The starting design was a 126-residue nanobody that lay across a strand and a helix of its target, a DUF1652 domain-containing protein from Pseudomonas.

Target sequence: MISDLEIKHVLETAFLPDRCACSLDPYGSITVQIYDQRSGKLLLTVAGISRVEVASSRSIANLVGQIREEIRLREIVDVRNSGARQK

Starting design: QVQLVESGGGLVQAGGSLRLSCAASGRNAYAAGMGWFRQAPGKEREIVGAIVSIGDKRYYADSVRGRVTISRDYAQNTVYLQMNSLKPEDTAVYYCAAMLEVLLSSYYSESDFDYWGQGTQVTVSS

The predicted pose of the binder on its target:
């Protein structure tokens, strides 16, 4: 019986030192936004998270790992497609 | 701005197979999700399928379920649509589409995608 407050706390601490802002709609989905701790830049927004995906410690850990991988992949593509290699 | 380029279309006999590719490029070209749509002459564009990286979610329209597979190469920012057991009714222009922000959902529509390719023709002869 994980409360909304507990879900928010666990998600918001899972990405430290990067900041996570977690929004829960009581009857809707969950949205998380991950900000880089150094720059404060928004790294990723994940919308549409269902309560099933955060129902247990295992499901939360899986979700966190998937989000971290998504951020890593996004950084790799950004470097490849940035103007850095044009110089 | 993301640019999407489809390839791999062509003429194929009924019962055959075809693999479509879509390469994404440009500044901030990473796409959190990719989809395939198709439009037959005189019909509205319809979803074929979609893939979203988080949750390893794949969606397929009922009309193609069991006959198509969507896969993605994240390192090359490319999505593939493998189509098997092709039928004449699969004849259409196939469009690649991309969503930039992650949306986890049990279904997807055109409005969930931000960028679109120009399309590639697939023709299935009987």
């Amino acid at each position: 019986m994980i409360s909304d407050l507990e879900i928010k706390h666990v998600l918001e601490t899972a990405f430290l030192p990067d900041r996570c802002a977690c929004s829960l709609d009581p009857y809707g989905s969950i949205t998380v936004q991950i900000y880089d701790q150094r720059s404060g830049k928004l790294l990723l927004t994940v919308a549409g998270i269902s309560r099933v995906e955060v129902a247990s410690s295992r499901s939360i850990a899986n979700l966190v790992g998937q989000i971290r991988e998504e951020i890593r992949l996004r950084e790799i593509v950004d470097v490849r497609n940035s103007g850095a290699r044009q110089k | 701005q993301v640019q999407l380029v489809e390839s791999g279309g062509g003429l194929v006999q009924a019962g055959g197979s075809l693999r479509l590719s879509c390469a994404a490029s440009g500044r901030n070209a990473y796409a959190a999700g990719m989809g395939w749509f198709r439009q037959a002459p005189g019909k509205e564009r319809e979803i074929v399928g979609a893939i979203v990286s988080i949750g390893d979610k794949r969606y397929y329209a009922d009309s193609v379920r069991g006959r198509v597979t969507i896969s993605r190469d994240y390192a090359q920012n490319t999505v593939y649509l493998q189509m098997n057991s092709l039928k004449p009714e699969d004849t259409a222009v196939y469009y690649c589409a991309a969503m930039l922000e992650v949306l986890l959902s049990s279904y997807y529509s055109e409005s969930d995608f931000d960028y679109w390719g120009q399309g590639t023709q697939v023709t299935v002869s009987s």

Every structure and binding outcome described here was computed rather than measured. Residues are numbered sequentially along each chain, without an antibody numbering scheme.

In the binder's CDR3, Val102, Leu103 and Leu104 covered the target's Val46 to Ile49, where the strand runs into a loop, and Val102 and Leu104 formed backbone hydrogen bonds with target Ala47. From CDR2, Ile54 bridged target Val46 and the helix, while Ser53 hydrogen-bonded to that helix's Glu70. Tyr30 of CDR1 also bonded to Glu70 and rested against target Leu73, Arg74 and Val77.

The first candidate carried V102L, and its affinity was estimated to be lower than that of the starting design. Valine had fitted against target Val46 and Glu70. Leucine reaches farther and may have fitted poorly, but no reliable pose emerged to show how.

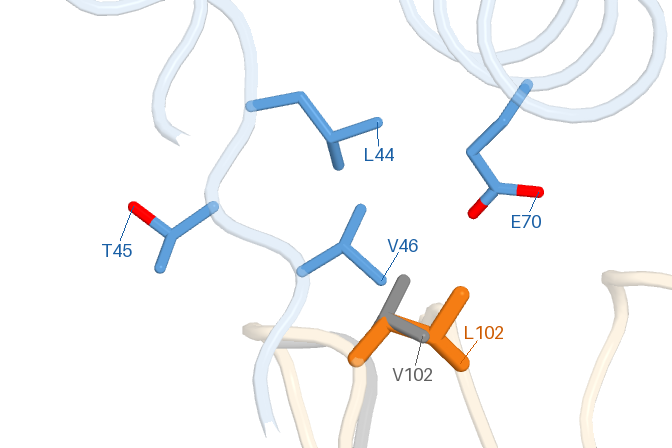
V102L beside target Leu44, Thr45, Val46 and Glu70, with the old side chain gray, the new one orange and target residues blue. In every panel, a dashed line is a polar contact in that particular model; the description keeps to bonds found in a majority of the models.

For the N28R variant, predicted affinity stayed level. Arginine, like asparagine, only grazed target Asp78, so the added charge found no salt bridge. The change was set aside.

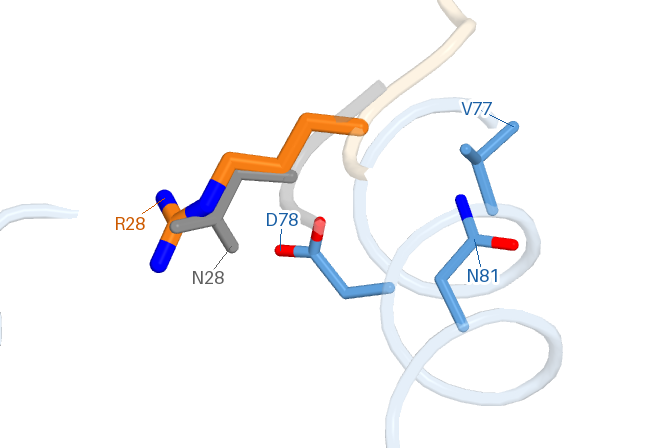
N28R near target Val77, Asp78 and Asn81.

With S53I and L103I, the complex was expected to be less stable, and the binder could not be placed with confidence. Isoleucine lacks the hydroxyl that serine offered target Glu70, and its branching might also have disturbed the contact of binder residue 103 with target Ala47. Either change could have been responsible.

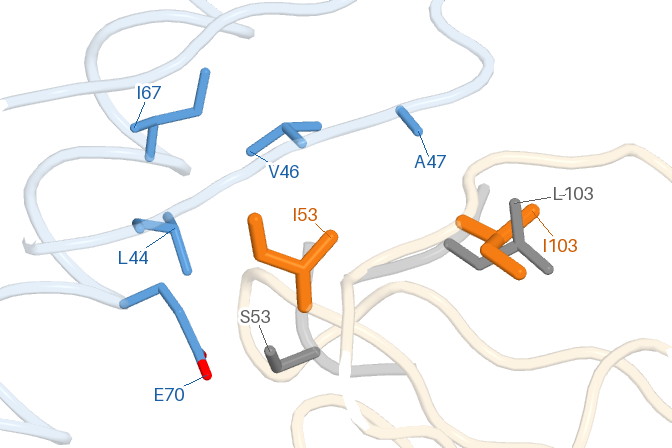
S53I and L103I with target Val46, Ala47, Ile67 and Glu70.

Modelled binding after V102I and L104M was about the same. Ile102 added contact with target Leu44 and a backbone bond to Thr45, while Met104 exchanged target Gly48 for Glu53. Binder Tyr30 and Ile54 each lost some packing, perhaps offsetting those gains. The starting design remained the running best.

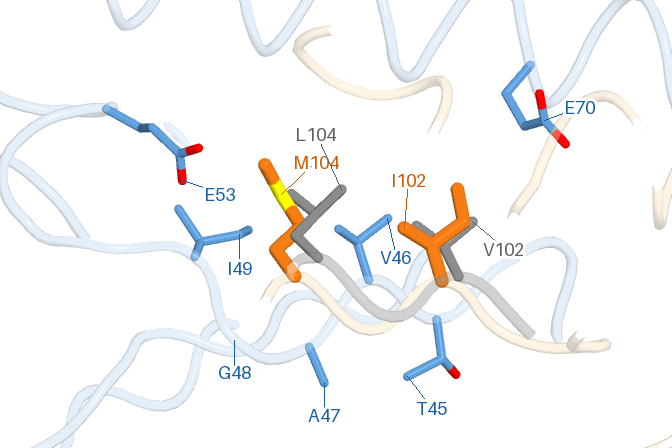
V102I and L104M among target Thr45, Val46, Ile49 and Glu53.

The binder bearing K57R and E101D outperformed the running best in the predictions, and both changes were carried forward. Lysine had scarcely reached target Glu53, whereas arginine, with its broad guanidinium group, formed a salt bridge to it. Binder Asp101 only brushed target Thr45, and binder Gly55 lost a backbone bond to target Gln66. The bridge was a plausible source of the gain, although neither change was tested alone.

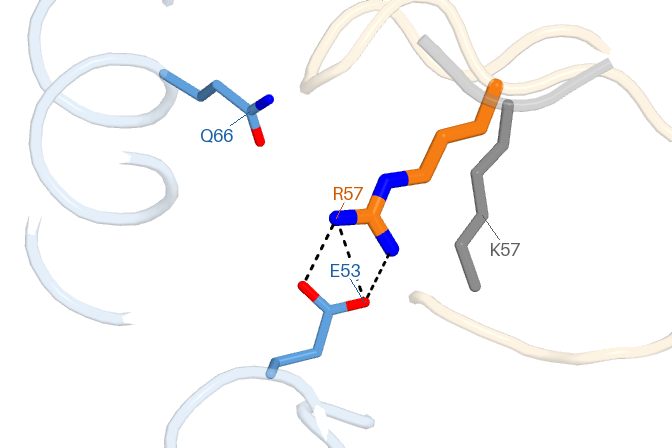
K57R with target Glu53 and Gln66.

The affinity of the candidate with A32R and V102W was estimated to be far lower than that of the running best, and its pose was uncertain. Ala32 had sat at the edge of target Glu70 and Arg74, while Val102 paired with the backbone of target Thr45 and Ala47. Both replacements were much larger and may have crowded the interface.

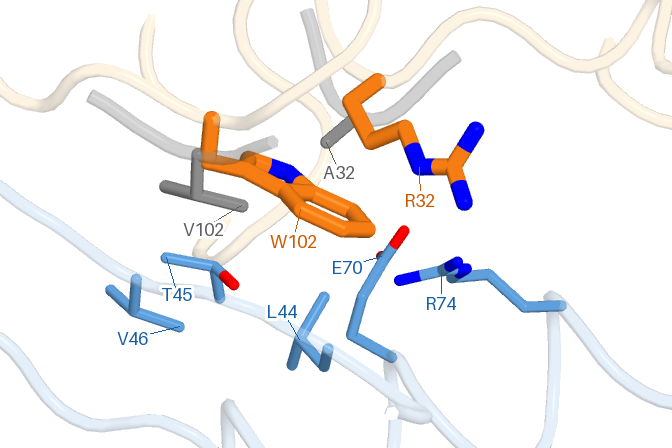
A32R and V102W near target Thr45, Val46, Glu70 and Arg74.

For the variant with G55T and V102T, computed affinity fell. The contacts offered little explanation: binder residue 55 still skimmed target Gln66, and Thr102 kept valine's backbone bonds and its contact with target Val46. A hydroxyl beside that nonpolar side chain, or the loss of glycine's flexibility, might have been costly.

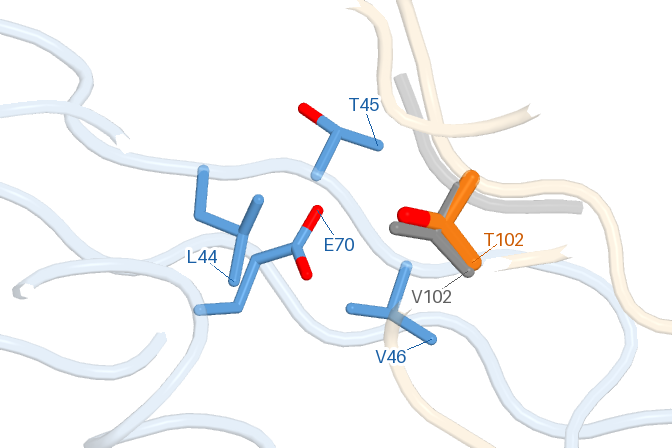
V102T beside target Leu44, Thr45, Val46 and Glu70.

When the binder acquired G26A, the complex was predicted to be about as stable as before. Both residues made only glancing contact with target Asn81, which suggested a peripheral position. Glycine was retained.

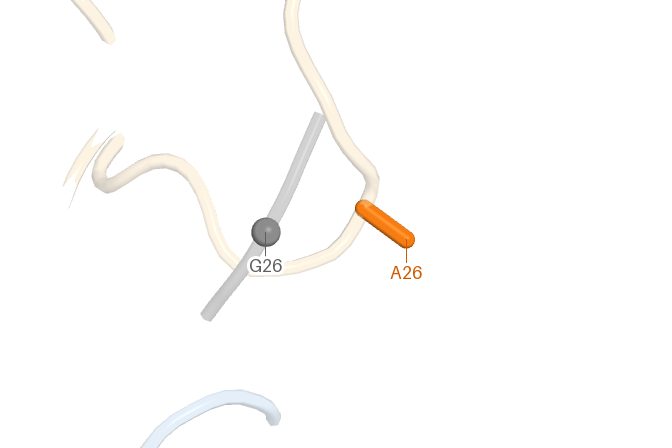
G26A, with the old binder laid onto the new pose and no target residue close enough to draw.

Predicted binding after R57T and V102M was weaker. The short, neutral threonine gave up the salt bridge to target Glu53. Methionine preserved the backbone pairing but leaned on target Glu70 instead of Val46. Either loss could have mattered.

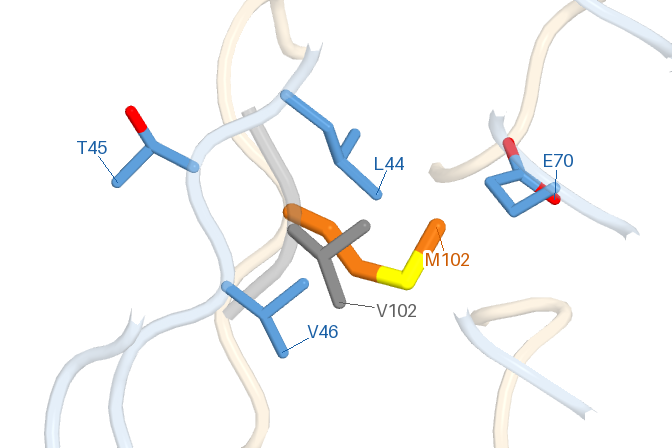
V102M with target Leu44, Thr45, Val46 and Glu70.

The binder bearing G26Q and S53R was computed to perform like the running best, and did not replace it. Gln26 found no lasting partner. In a shifted pose, binder Arg53 replaced serine's hydrogen bond to target Glu70 with a salt bridge and lay against target Glu69 and Leu73. These additional contacts brought the candidate no evident net benefit.

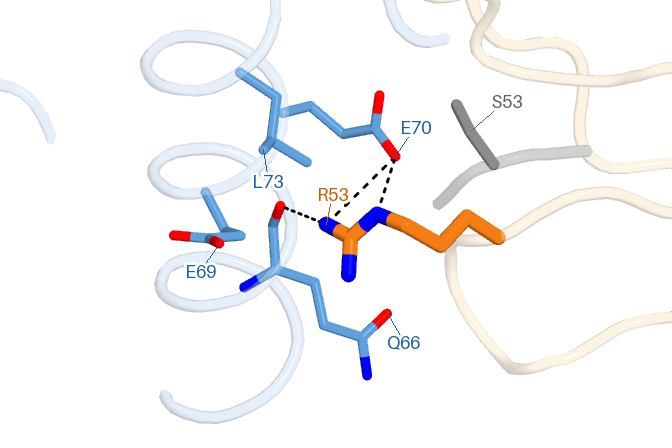
S53R among target Gln66, Glu69, Glu70 and Leu73.

The L104W variant's affinity was estimated to be lower than that of the running best. Leucine had nestled against target Val46, Gly48 and Ile49 while its backbone bonded to Ala47. The rigid indole was probably too bulky for that site, though there was no dependable pose to confirm it.

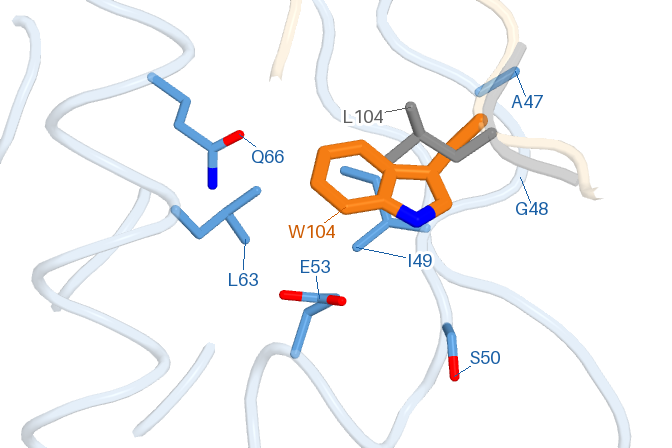
L104W near target Ala47, Gly48, Ile49 and Leu63.

For the G55V variant, modelled affinity fell. Valine made only marginal contact with target Glu53 and Gln66, while binder Ile54 lost its packing against target Glu70, and binder Leu104 against target Val46. A branched side chain here seemed to unsettle nearby contacts, in keeping with the earlier decline of the candidate containing G55T.

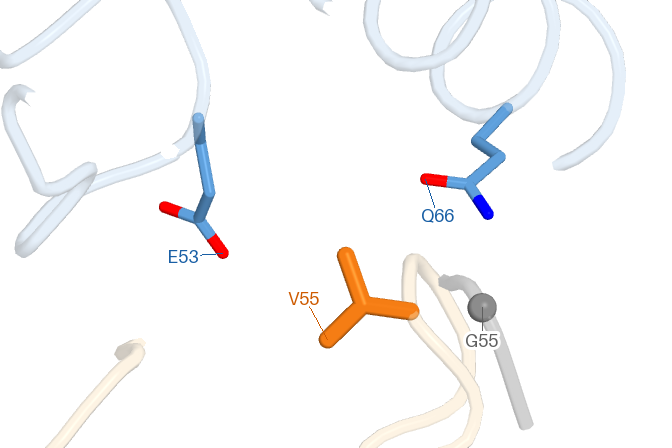
G55V beside target Glu53 and Gln66.

With I54P and L104V, the complex was expected to be less stable, and no convincing arrangement was found. Ile54 had touched target Val46, Gln66, Ile67 and Glu70. Proline could have shrunk that contact and bent CDR2, while valine may have fallen short of the surface that binder Leu104 covered. The two effects could not be separated.

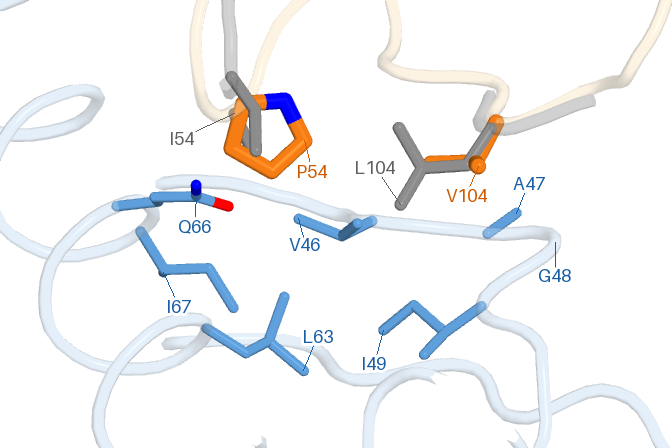
I54P and L104V with target Val46, Ile49, Gln66 and Ile67.

Computed binding after Y30I and L100E was stronger, and this candidate became the running best. Ile30 kept only tyrosine's contact with target Val77, and Glu100 lost the backbone bond that leucine had made to target Arg74. The binder's framework Tyr74 regained an earlier contact with target Leu73. These contacts, mostly losses, did not explain the improvement, and neither change could be credited alone.

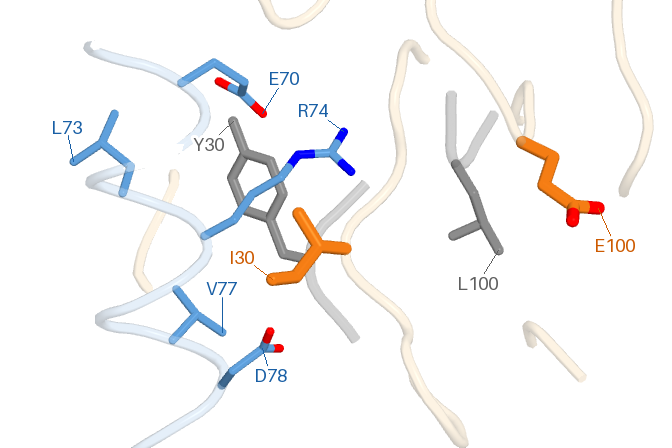
Y30I and L100E along target Glu70, Leu73, Arg74 and Val77.

The binder bearing D101E was predicted to outperform the running best, and the change was kept. Both side chains rested on target Thr45, so the contacts left the reason open, though glutamate's extra methylene may have eased the fit. This restored the original residue, hinting that the earlier paired gain had come from K57R.

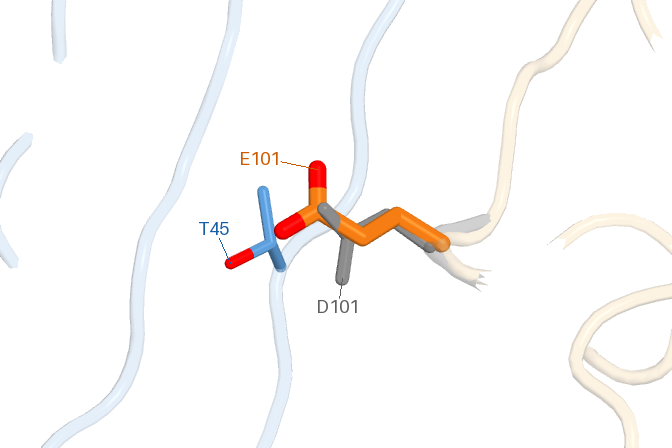
D101E beside target Thr45.

The I54S variant's affinity was estimated to be far lower than that of the running best, with no trustworthy pose. Isoleucine had filled the space among target Val46, Gln66 and Glu70. Small, polar serine presumably could not supply that nonpolar link between strand and helix.

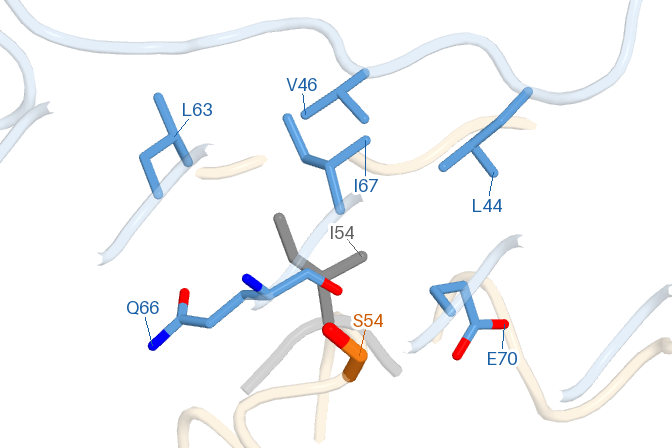
I54S, laid onto the earlier design's pose, near target Val46, Gln66, Ile67 and Glu70.

The best design overall was therefore the one obtained with D101E, which differed from the start by Y30I, K57R and L100E. Its predicted binding was far better than that of the starting design, although confidence in its modelled interface was only moderate.

Final design: QVQLVESGGGLVQAGGSLRLSCAASGRNAIAAGMGWFRQAPGKEREIVGAIVSIGDRRYYADSVRGRVTISRDYAQNTVYLQMNSLKPEDTAVYYCAAMEEVLLSSYYSESDFDYWGQGTQVTVSS

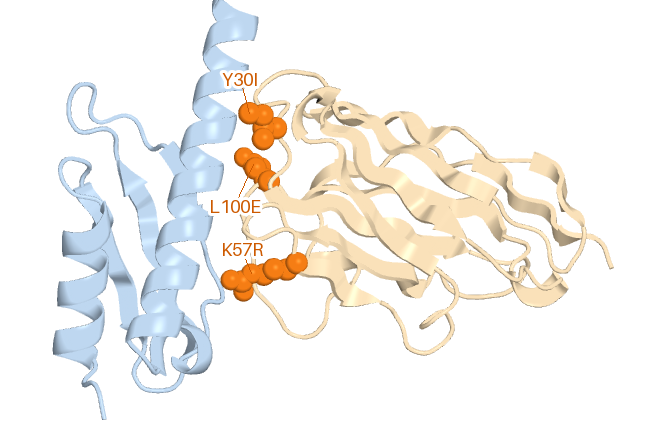
The whole final complex, with the target pale blue, the binder pale orange and the side chains that differ from the start as orange spheres.

Against this target, the predictions favored a CDR3 whose backbone paired with target Thr45 and Ala47, and whose Val102, Leu103 and Leu104 covered the neighboring nonpolar surface. Isoleucine at binder position 102 with methionine at 104 was tolerated. In CDR2 they favored hydrophobic Ile54 between strand and helix, glycine at 55, Arg57 facing target Glu53, and a hydrogen-bond donor at binder position 53 for target Glu70. Glutamate was preferred to aspartate at binder position 101, and Ile30 with Glu100 was favored as a pair, for reasons that remained unclear.

The predictions argued against giving the binder serine at 54, valine at 55, leucine at 102 or tryptophan at 104. Candidates with tryptophan, threonine or methionine at 102 also fared worse, though each carried a second change. On the whole, the favored binder had closely fitted aliphatic side chains at the center of the interface and polar partners for the target's glutamates beside them.